Shaping a nanobody against a MerR family regulator

A phenylalanine on a target helix sits at the centre of this site, with aspartates to one side and aliphatic side chains to the other. The target is a MerR family transcriptional regulator from Lactobacillaceae, possibly just one domain of it. All structures and binding effects described here came from prediction, with no laboratory testing.

Target sequence: MLKISEMAKLADTTRRTLIFYDEKDVFKPARKTSTGYRYYTYDQLYDLMFIRGLRSLDIPLDKITVSYTHL

Starting nanobody: QVQLVESGGGLVQAGGSLRLSCAASGFTSSNYVMGWYRQAPGKEREFVAAIRMIRGTTYYADSVKGRFTISRDNAKNTVYLQMNSLKPEDTAVYYCAVVPLEYYNPSSGKHYWGQGTQVTVSS

Co-folded model of the target and the binder:
Amino acid sequence: MLKISEMAKLADTTRRTLIFYDEKDVFKPARKTSTGYRYYTYDQLYDLMFIRGLRSLDIPLDKITVSYTHL
Amino acid sequence: QVQLVESGGGLVQAGGSLRLSCAASGFTSSNYVMGWYRQAPGKEREFVAAIRMIRGTTYYADSVKGRFTISRDNAKNTVYLQMNSLKPEDTAVYYCAVVPLEYYNPSSGKHYWGQGTQVTVSS
């Protein structure tokens, strides 16, 4: 799993942006510890890249519902 | 060369249904998203729905959630949009898009656009 700083670096974004996305339910960490640390999977990087692409098209993220599939 | 072939648009009365299809070719399988956007005259292009083709993760604009359903057929690199309970506000040109997602690729995250199909919903 990736720490929030590692995910932010890979996605060329900030920890603040990832925390904001979690708070808005747009993009949530795969795991959050009892002390509040956020962890992400490598597969989630692909979801984040798509969501960031929507922002580059000026699409408001707070109007989008995401449904994740688990295997 | 990436190519997208859209079909299924047309004229329908309010409350009716349409099913859009979009077949993609000219790329190999990888992590990619296919989706639908729409643009009404004088308005900016609006996100409608998208699906991660292999993973199955779906994204819906709140304005269509519960009325529209996105699905895929990975064997055909094809995405479908089932549009139910159509409203005059849904009138637009609907564009299919494909978004390859490879985080070490400079072209990753880029949208490749179809030519669009007209959907007209009469009151």

Residues are numbered sequentially along each chain, without an antibody numbering scheme. Target residues are labelled as such; all others belong to the nanobody.

At the start, Val33, Ala50, Tyr59, Val99 and Leu101 surrounded that central ring, target Phe50. Arg52 and Arg55 faced the aspartates, while framework residues covered the aliphatic patch. Each round altered the template, meaning the best design so far.

Round 1 combined Ala50 to Phe, Thr58 to Ser and Tyr104 to Phe, and ranked far worse. No reliable complex emerged. Ala50 had lain against target Phe50, where a ring may not have fitted, though the other substitutions could also have contributed.

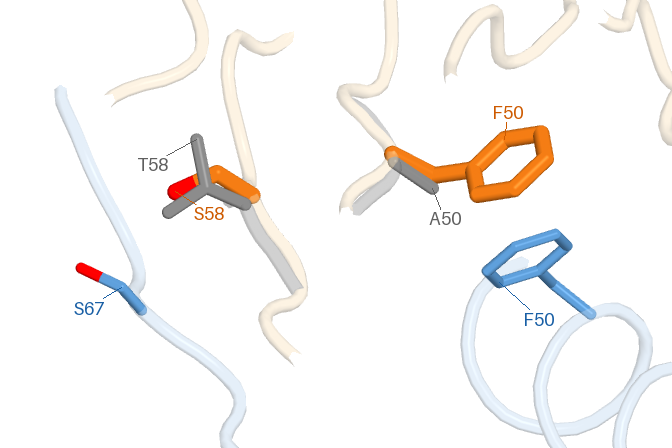
Thr58 to Ser and Ala50 to Phe near target Phe50 and Ser67, with old side chains gray, new ones orange and target residues blue. Only one of the repeated predictions is pictured each time, with dashes for its possible hydrogen bonds; the discussion ignores those that don't recur across predictions.

Round 2, Asn31 to Glu with His111 to Phe, was predicted to bind better. Glu31 in CDR1 kept the contact with target Tyr46. In CDR3, His111 had touched only target Leu57, whereas Phe111 also reached target Phe50, Gly53 and Leu54. A nonpolar ring plausibly suited this greasy surface, although neither substitution was tested alone. The pair entered the template.

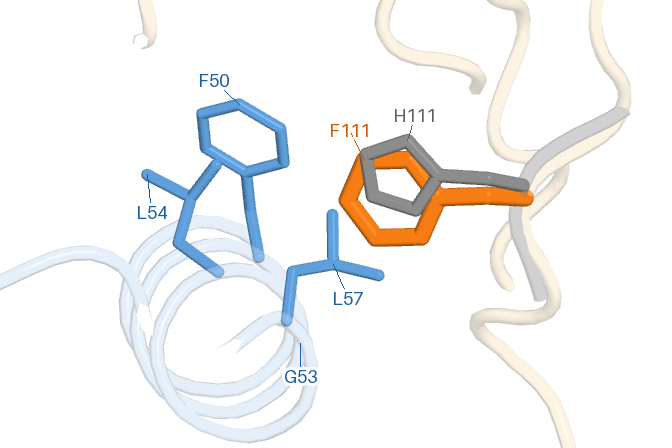
His111 to Phe beside target Phe50, Gly53, Leu54 and Leu57.

In round 3, Val99 to Gly and Asn105 to Thr were expected to reduce affinity sharply. Glycine gave up valine's contact with target Phe50, and Phe111 lost target Phe50 and Leu54. Position 105 stayed peripheral, so a gap in the hydrophobic centre seems the likelier cause.

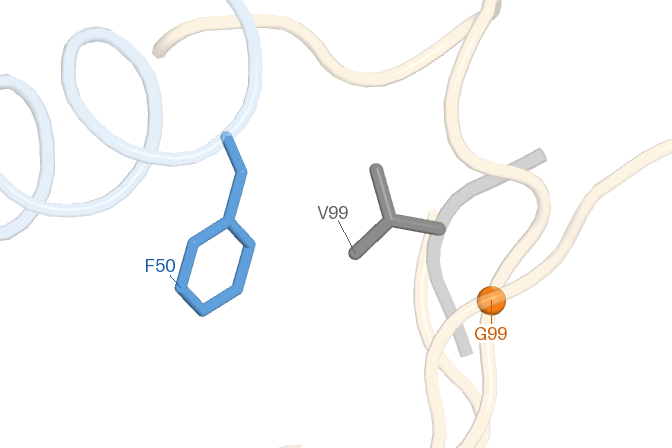
Val99 to Gly beside target Phe50.

Round 4 brought Arg52 to Val, Tyr103 to Met and Ser108 to Val, making a much poorer predicted binder. The complex could not be placed confidently. Previously, Arg52 had formed salt bridges with target Asp43 and Asp47, Tyr103 had rested on target Tyr42 and Tyr46, and Ser108 had grazed target Met49.

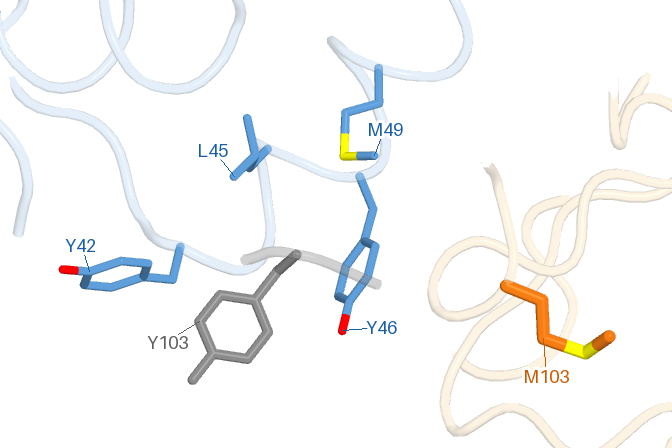
Tyr103 to Met, overlaid on the earlier pose, near target Tyr42, Leu45, Tyr46 and Met49.

Round 5 joined Arg52 to Val with Tyr59 to Phe and Val99 to Tyr, and ranked better. Val52 only brushed target Asp47, so the Arg52 salt bridges were dispensable in this combination. Phe59 in CDR2 lost the hydrogen bond to target Asp47 but added target Ile51 and Ile64 to its contacts with target Phe50 and Val66. Tyr99 covered target Gly53 as well as Phe50. Fuller nonpolar packing may have outweighed the lost polar bonds. All three were carried forward.

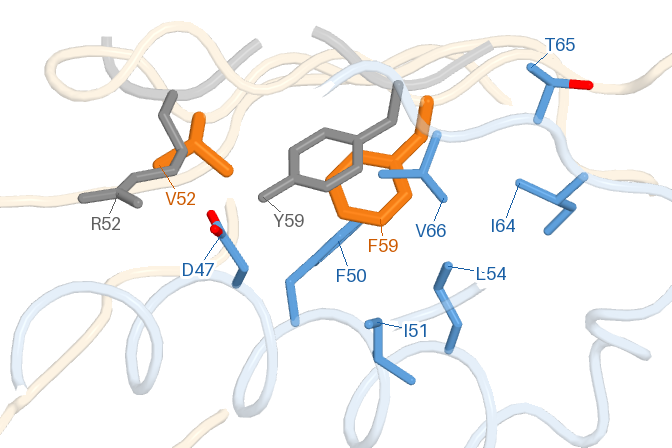
Tyr59 to Phe and Arg52 to Val near target Asp47, Phe50, Ile51, Ile64 and Val66.

Round 6 tried Met53 to Ile, Phe59 to Tyr and Tyr103 to Arg, which were expected to hurt considerably. Position 53 made no lasting contact, and Tyr59 kept the hydrophobic partners. Arg103 hydrogen-bonded to target Tyr46 but no longer packed against it or target Leu45, perhaps a poor exchange for an aromatic ring.

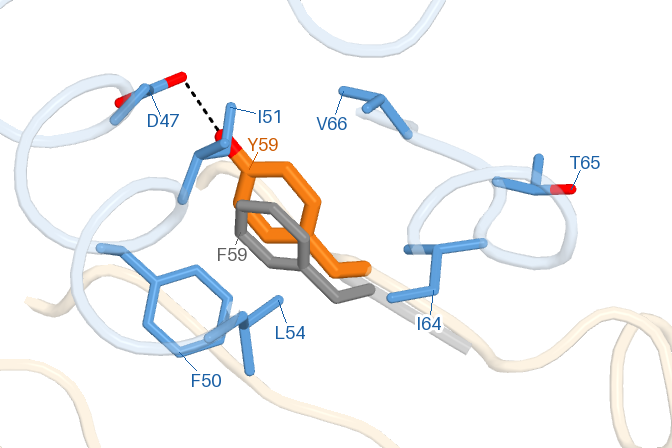
Phe59 to Tyr among target Asp47, Phe50, Ile51, Ile64 and Val66.

With Val52 to Asn and Thr58 to Tyr, round 7 was predicted to bind far worse. Asn52 remained marginal, Tyr58 kept the backbone hydrogen bond to target Ser67 and added packing there, and Phe59 lost target Ile64. These modest shifts hardly explain so large a drop.

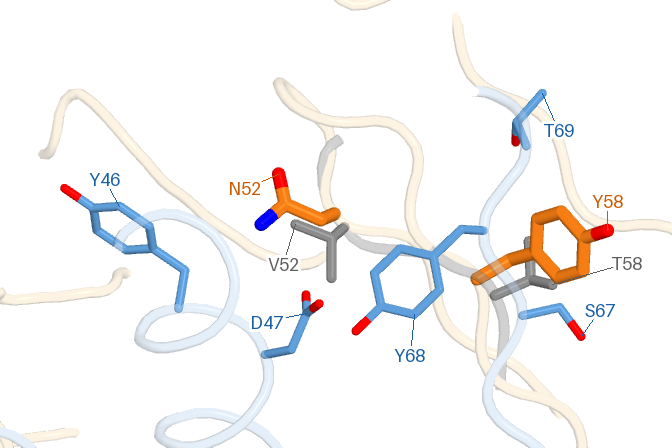
Thr58 to Tyr and Val52 to Asn near target Tyr46, Asp47 and Ser67.

Ser30 to Met and Phe111 to Trp, in round 8, ranked much worse. No dependable pose was found. Ser30 had scarcely reached target Tyr46, while Phe111 had fitted against target Phe50, Gly53 and Leu57, where tryptophan may have been too bulky.

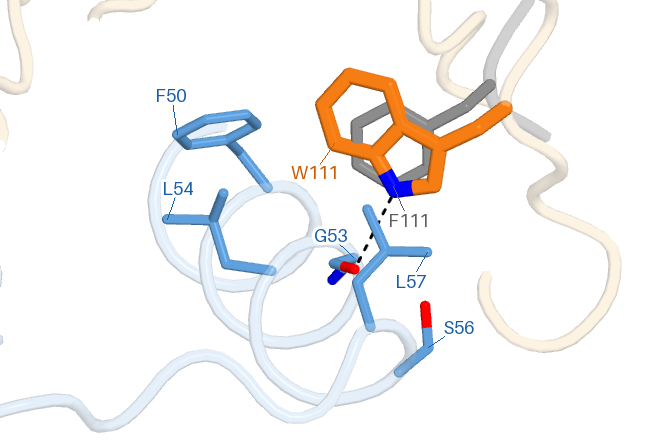
Phe111 to Trp beside target Phe50, Gly53 and Leu57.

Round 9 made Arg55 to Thr, Thr58 to Asp and Phe111 to Leu, and was a far poorer predicted binder. Its placement was uncertain. In the template, Arg55 of CDR2 had a salt bridge with target Asp47 and a hydrogen bond to the backbone of target Asp43. That charge and the ring at 111 disappeared together, so their effects cannot be separated.

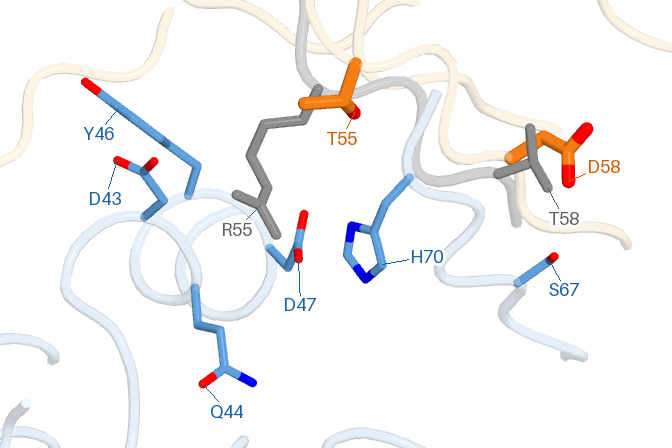
Arg55 to Thr and Thr58 to Asp, overlaid on the earlier pose, near target Asp43, Asp47 and Ser67.

In round 10, Arg55 to Asp and Thr58 to Leu were expected to reduce affinity greatly. Again the prediction settled on no convincing complex. Aspartate would put a negative charge beside target Asp43 and Asp47, probably replacing attraction with repulsion.

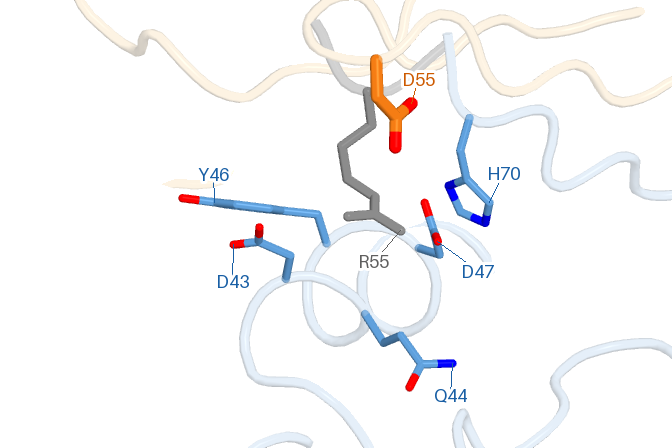
Arg55 to Asp, overlaid on the earlier pose, near target Asp43 and Asp47.

Round 11 combined Arg55 to Lys, Thr57 to Trp and Leu101 to Tyr, and ranked far worse. The pose was unresolved. Lysine retained the charge but lacked arginine's broad hydrogen-bonding group. Larger rings also replaced Thr57, which had hydrogen-bonded to target Asp47, and Leu101, which had touched target Tyr46 and Met49, so crowding was another possibility.

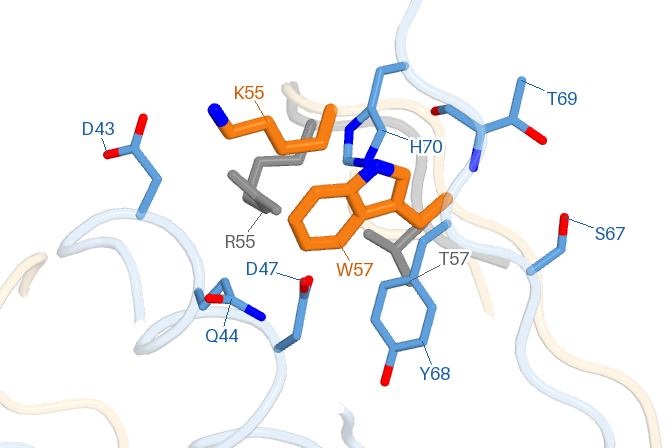
Arg55 to Lys and Thr57 to Trp, overlaid on the earlier pose, near target Asp43, Asp47 and Tyr68.

Round 12, with Thr58 to Leu, Phe59 to Tyr and Leu101 to His, was predicted to bind worse. All three positions kept their partners, but Arg55 lost its bond to the target Asp43 backbone and Phe47 lost target Leu54. Extra polarity at 59 and 101 may have suited their largely nonpolar surroundings less well.

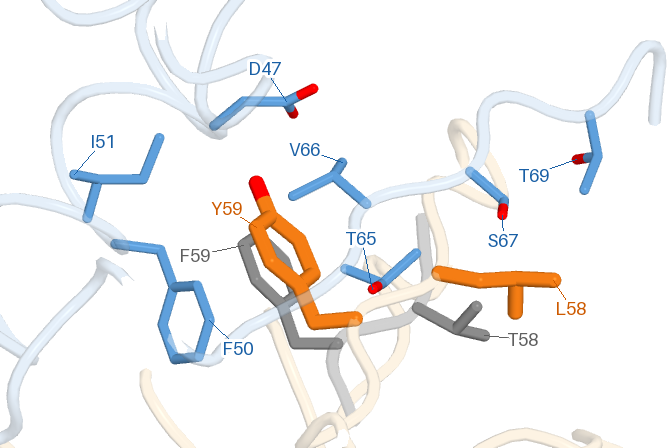
Phe59 to Tyr and Thr58 to Leu near target Phe50, Ile51, Val66 and Ser67.

Arg55 to Asp and Thr57 to Val made round 13 a much poorer predicted binder. No trustworthy arrangement appeared. Both side chains that had bonded to target Asp47 were replaced, one by a like charge and the other by a group without a hydroxyl.

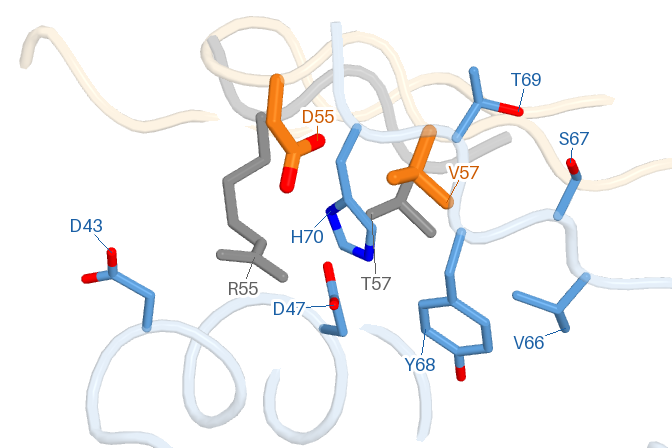
Arg55 to Asp and Thr57 to Val, overlaid on the earlier pose, near target Asp43, Asp47 and Tyr68.

Round 14 introduced Glu31 to Thr, Arg55 to Ile and Phe59 to Ile, which were expected to hurt badly. The model gave no firm pose. The substitutions altered a contact with target Tyr46 and removed both the partner charge for target Asp47 and the ring against target Phe50, leaving the cause ambiguous.

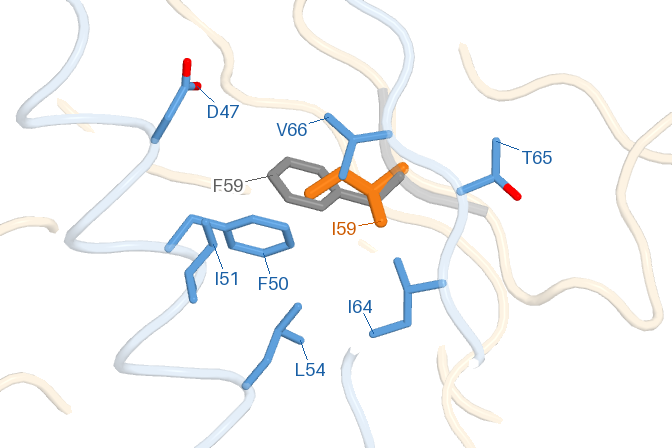
Phe59 to Ile among target Phe50, Ile51, Ile64 and Val66.

In round 15, Thr58 to Met alone was expected to enhance affinity. Met58 kept the backbone hydrogen bond to target Ser67 and added side-chain packing there. Arg55 also reached target Gln44, and Tyr103 bonded to the target Tyr42 backbone. Tyr58 had touched the same serine in a losing variant, so methionine's flexibility may have mattered beyond contact alone. This became the template.

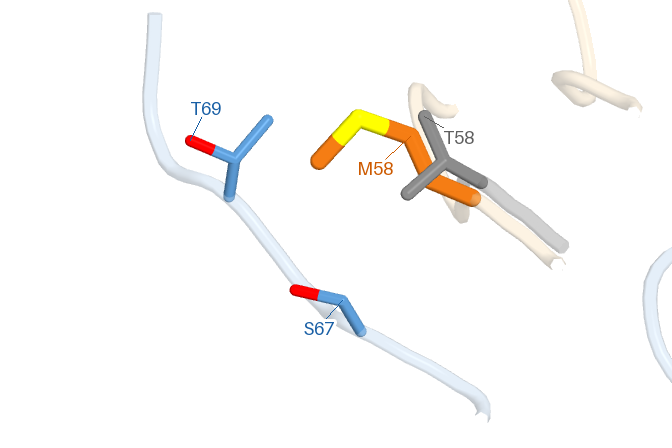
Thr58 to Met beside target Ser67 and Thr69.

Round 16 changed only Phe59 to Leu, and ranked far worse. The complex was no longer predicted with confidence. Phe59 had spanned target Phe50, Ile51, Ile64 and Val66. Leucine is also hydrophobic, which suggests that this pocket needed the size and flat shape of a ring.

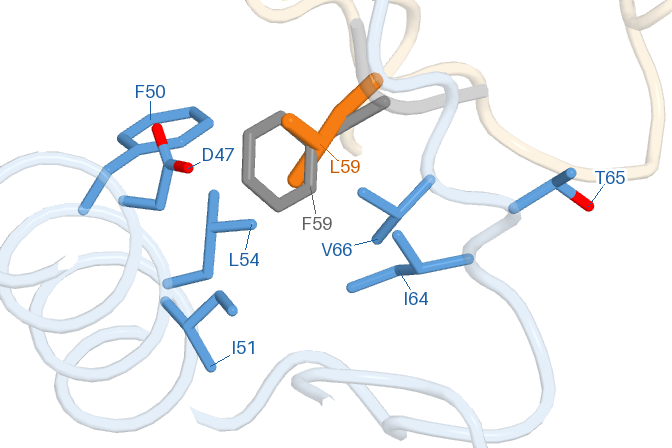
Phe59 to Leu among target Phe50, Ile51, Ile64 and Val66.

Round 17, Pro106 to Phe in CDR3, was predicted to bind worse. Proline had touched only target Met49, while phenylalanine also reached target Ala11, Leu45, Leu48 and Arg52. However, Tyr103 lost its packing and hydrogen bond with target Tyr42. Proline may have held the loop in a shape worth more than the added contacts.

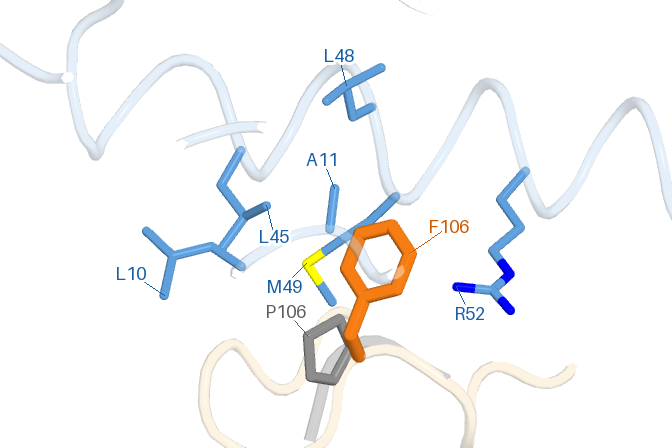
Pro106 to Phe near target Ala11, Leu45, Leu48, Met49 and Arg52.

The best design was therefore the round 15 template, carrying Glu31, Val52, Met58, Phe59, Tyr99 and Phe111. It ranked far better than the start and had a confidently predicted interface.

Final nanobody: QVQLVESGGGLVQAGGSLRLSCAASGFTSSEYVMGWYRQAPGKEREFVAAIVMIRGTMFYADSVKGRFTISRDNAKNTVYLQMNSLKPEDTAVYYCAVYPLEYYNPSSGKFYWGQGTQVTVSS

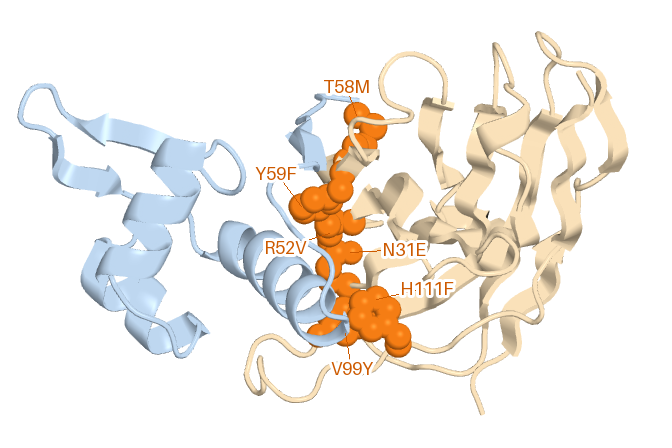
The final complex, with the target pale blue, the nanobody pale orange and side chains that differ from the start as orange spheres.

The predictions favor a binder that encloses target Phe50 and its hydrophobic neighbours with Phe59, Tyr99 and Phe111, alongside small Val33 and Ala50. Framework residues Tyr37, Phe47 and Trp113 cover the aliphatic patch, while Leu101, Tyr103 and Pro106 line the region from target Tyr42 to Met49. On the acidic side, they favor Arg55 and Thr57 facing target Asp47. Positions 58, 60 and 62 make backbone hydrogen bonds along the stretch from target Lys63 to Ser67, with methionine preferred at 58.

They disfavor an aliphatic residue at 59 and phenylalanine at 106, each tested alone. Less certainly, because other substitutions came along, they argue against replacing Arg55 or Tyr103, emptying position 99, or adding bulk at 50 or beyond phenylalanine at 111.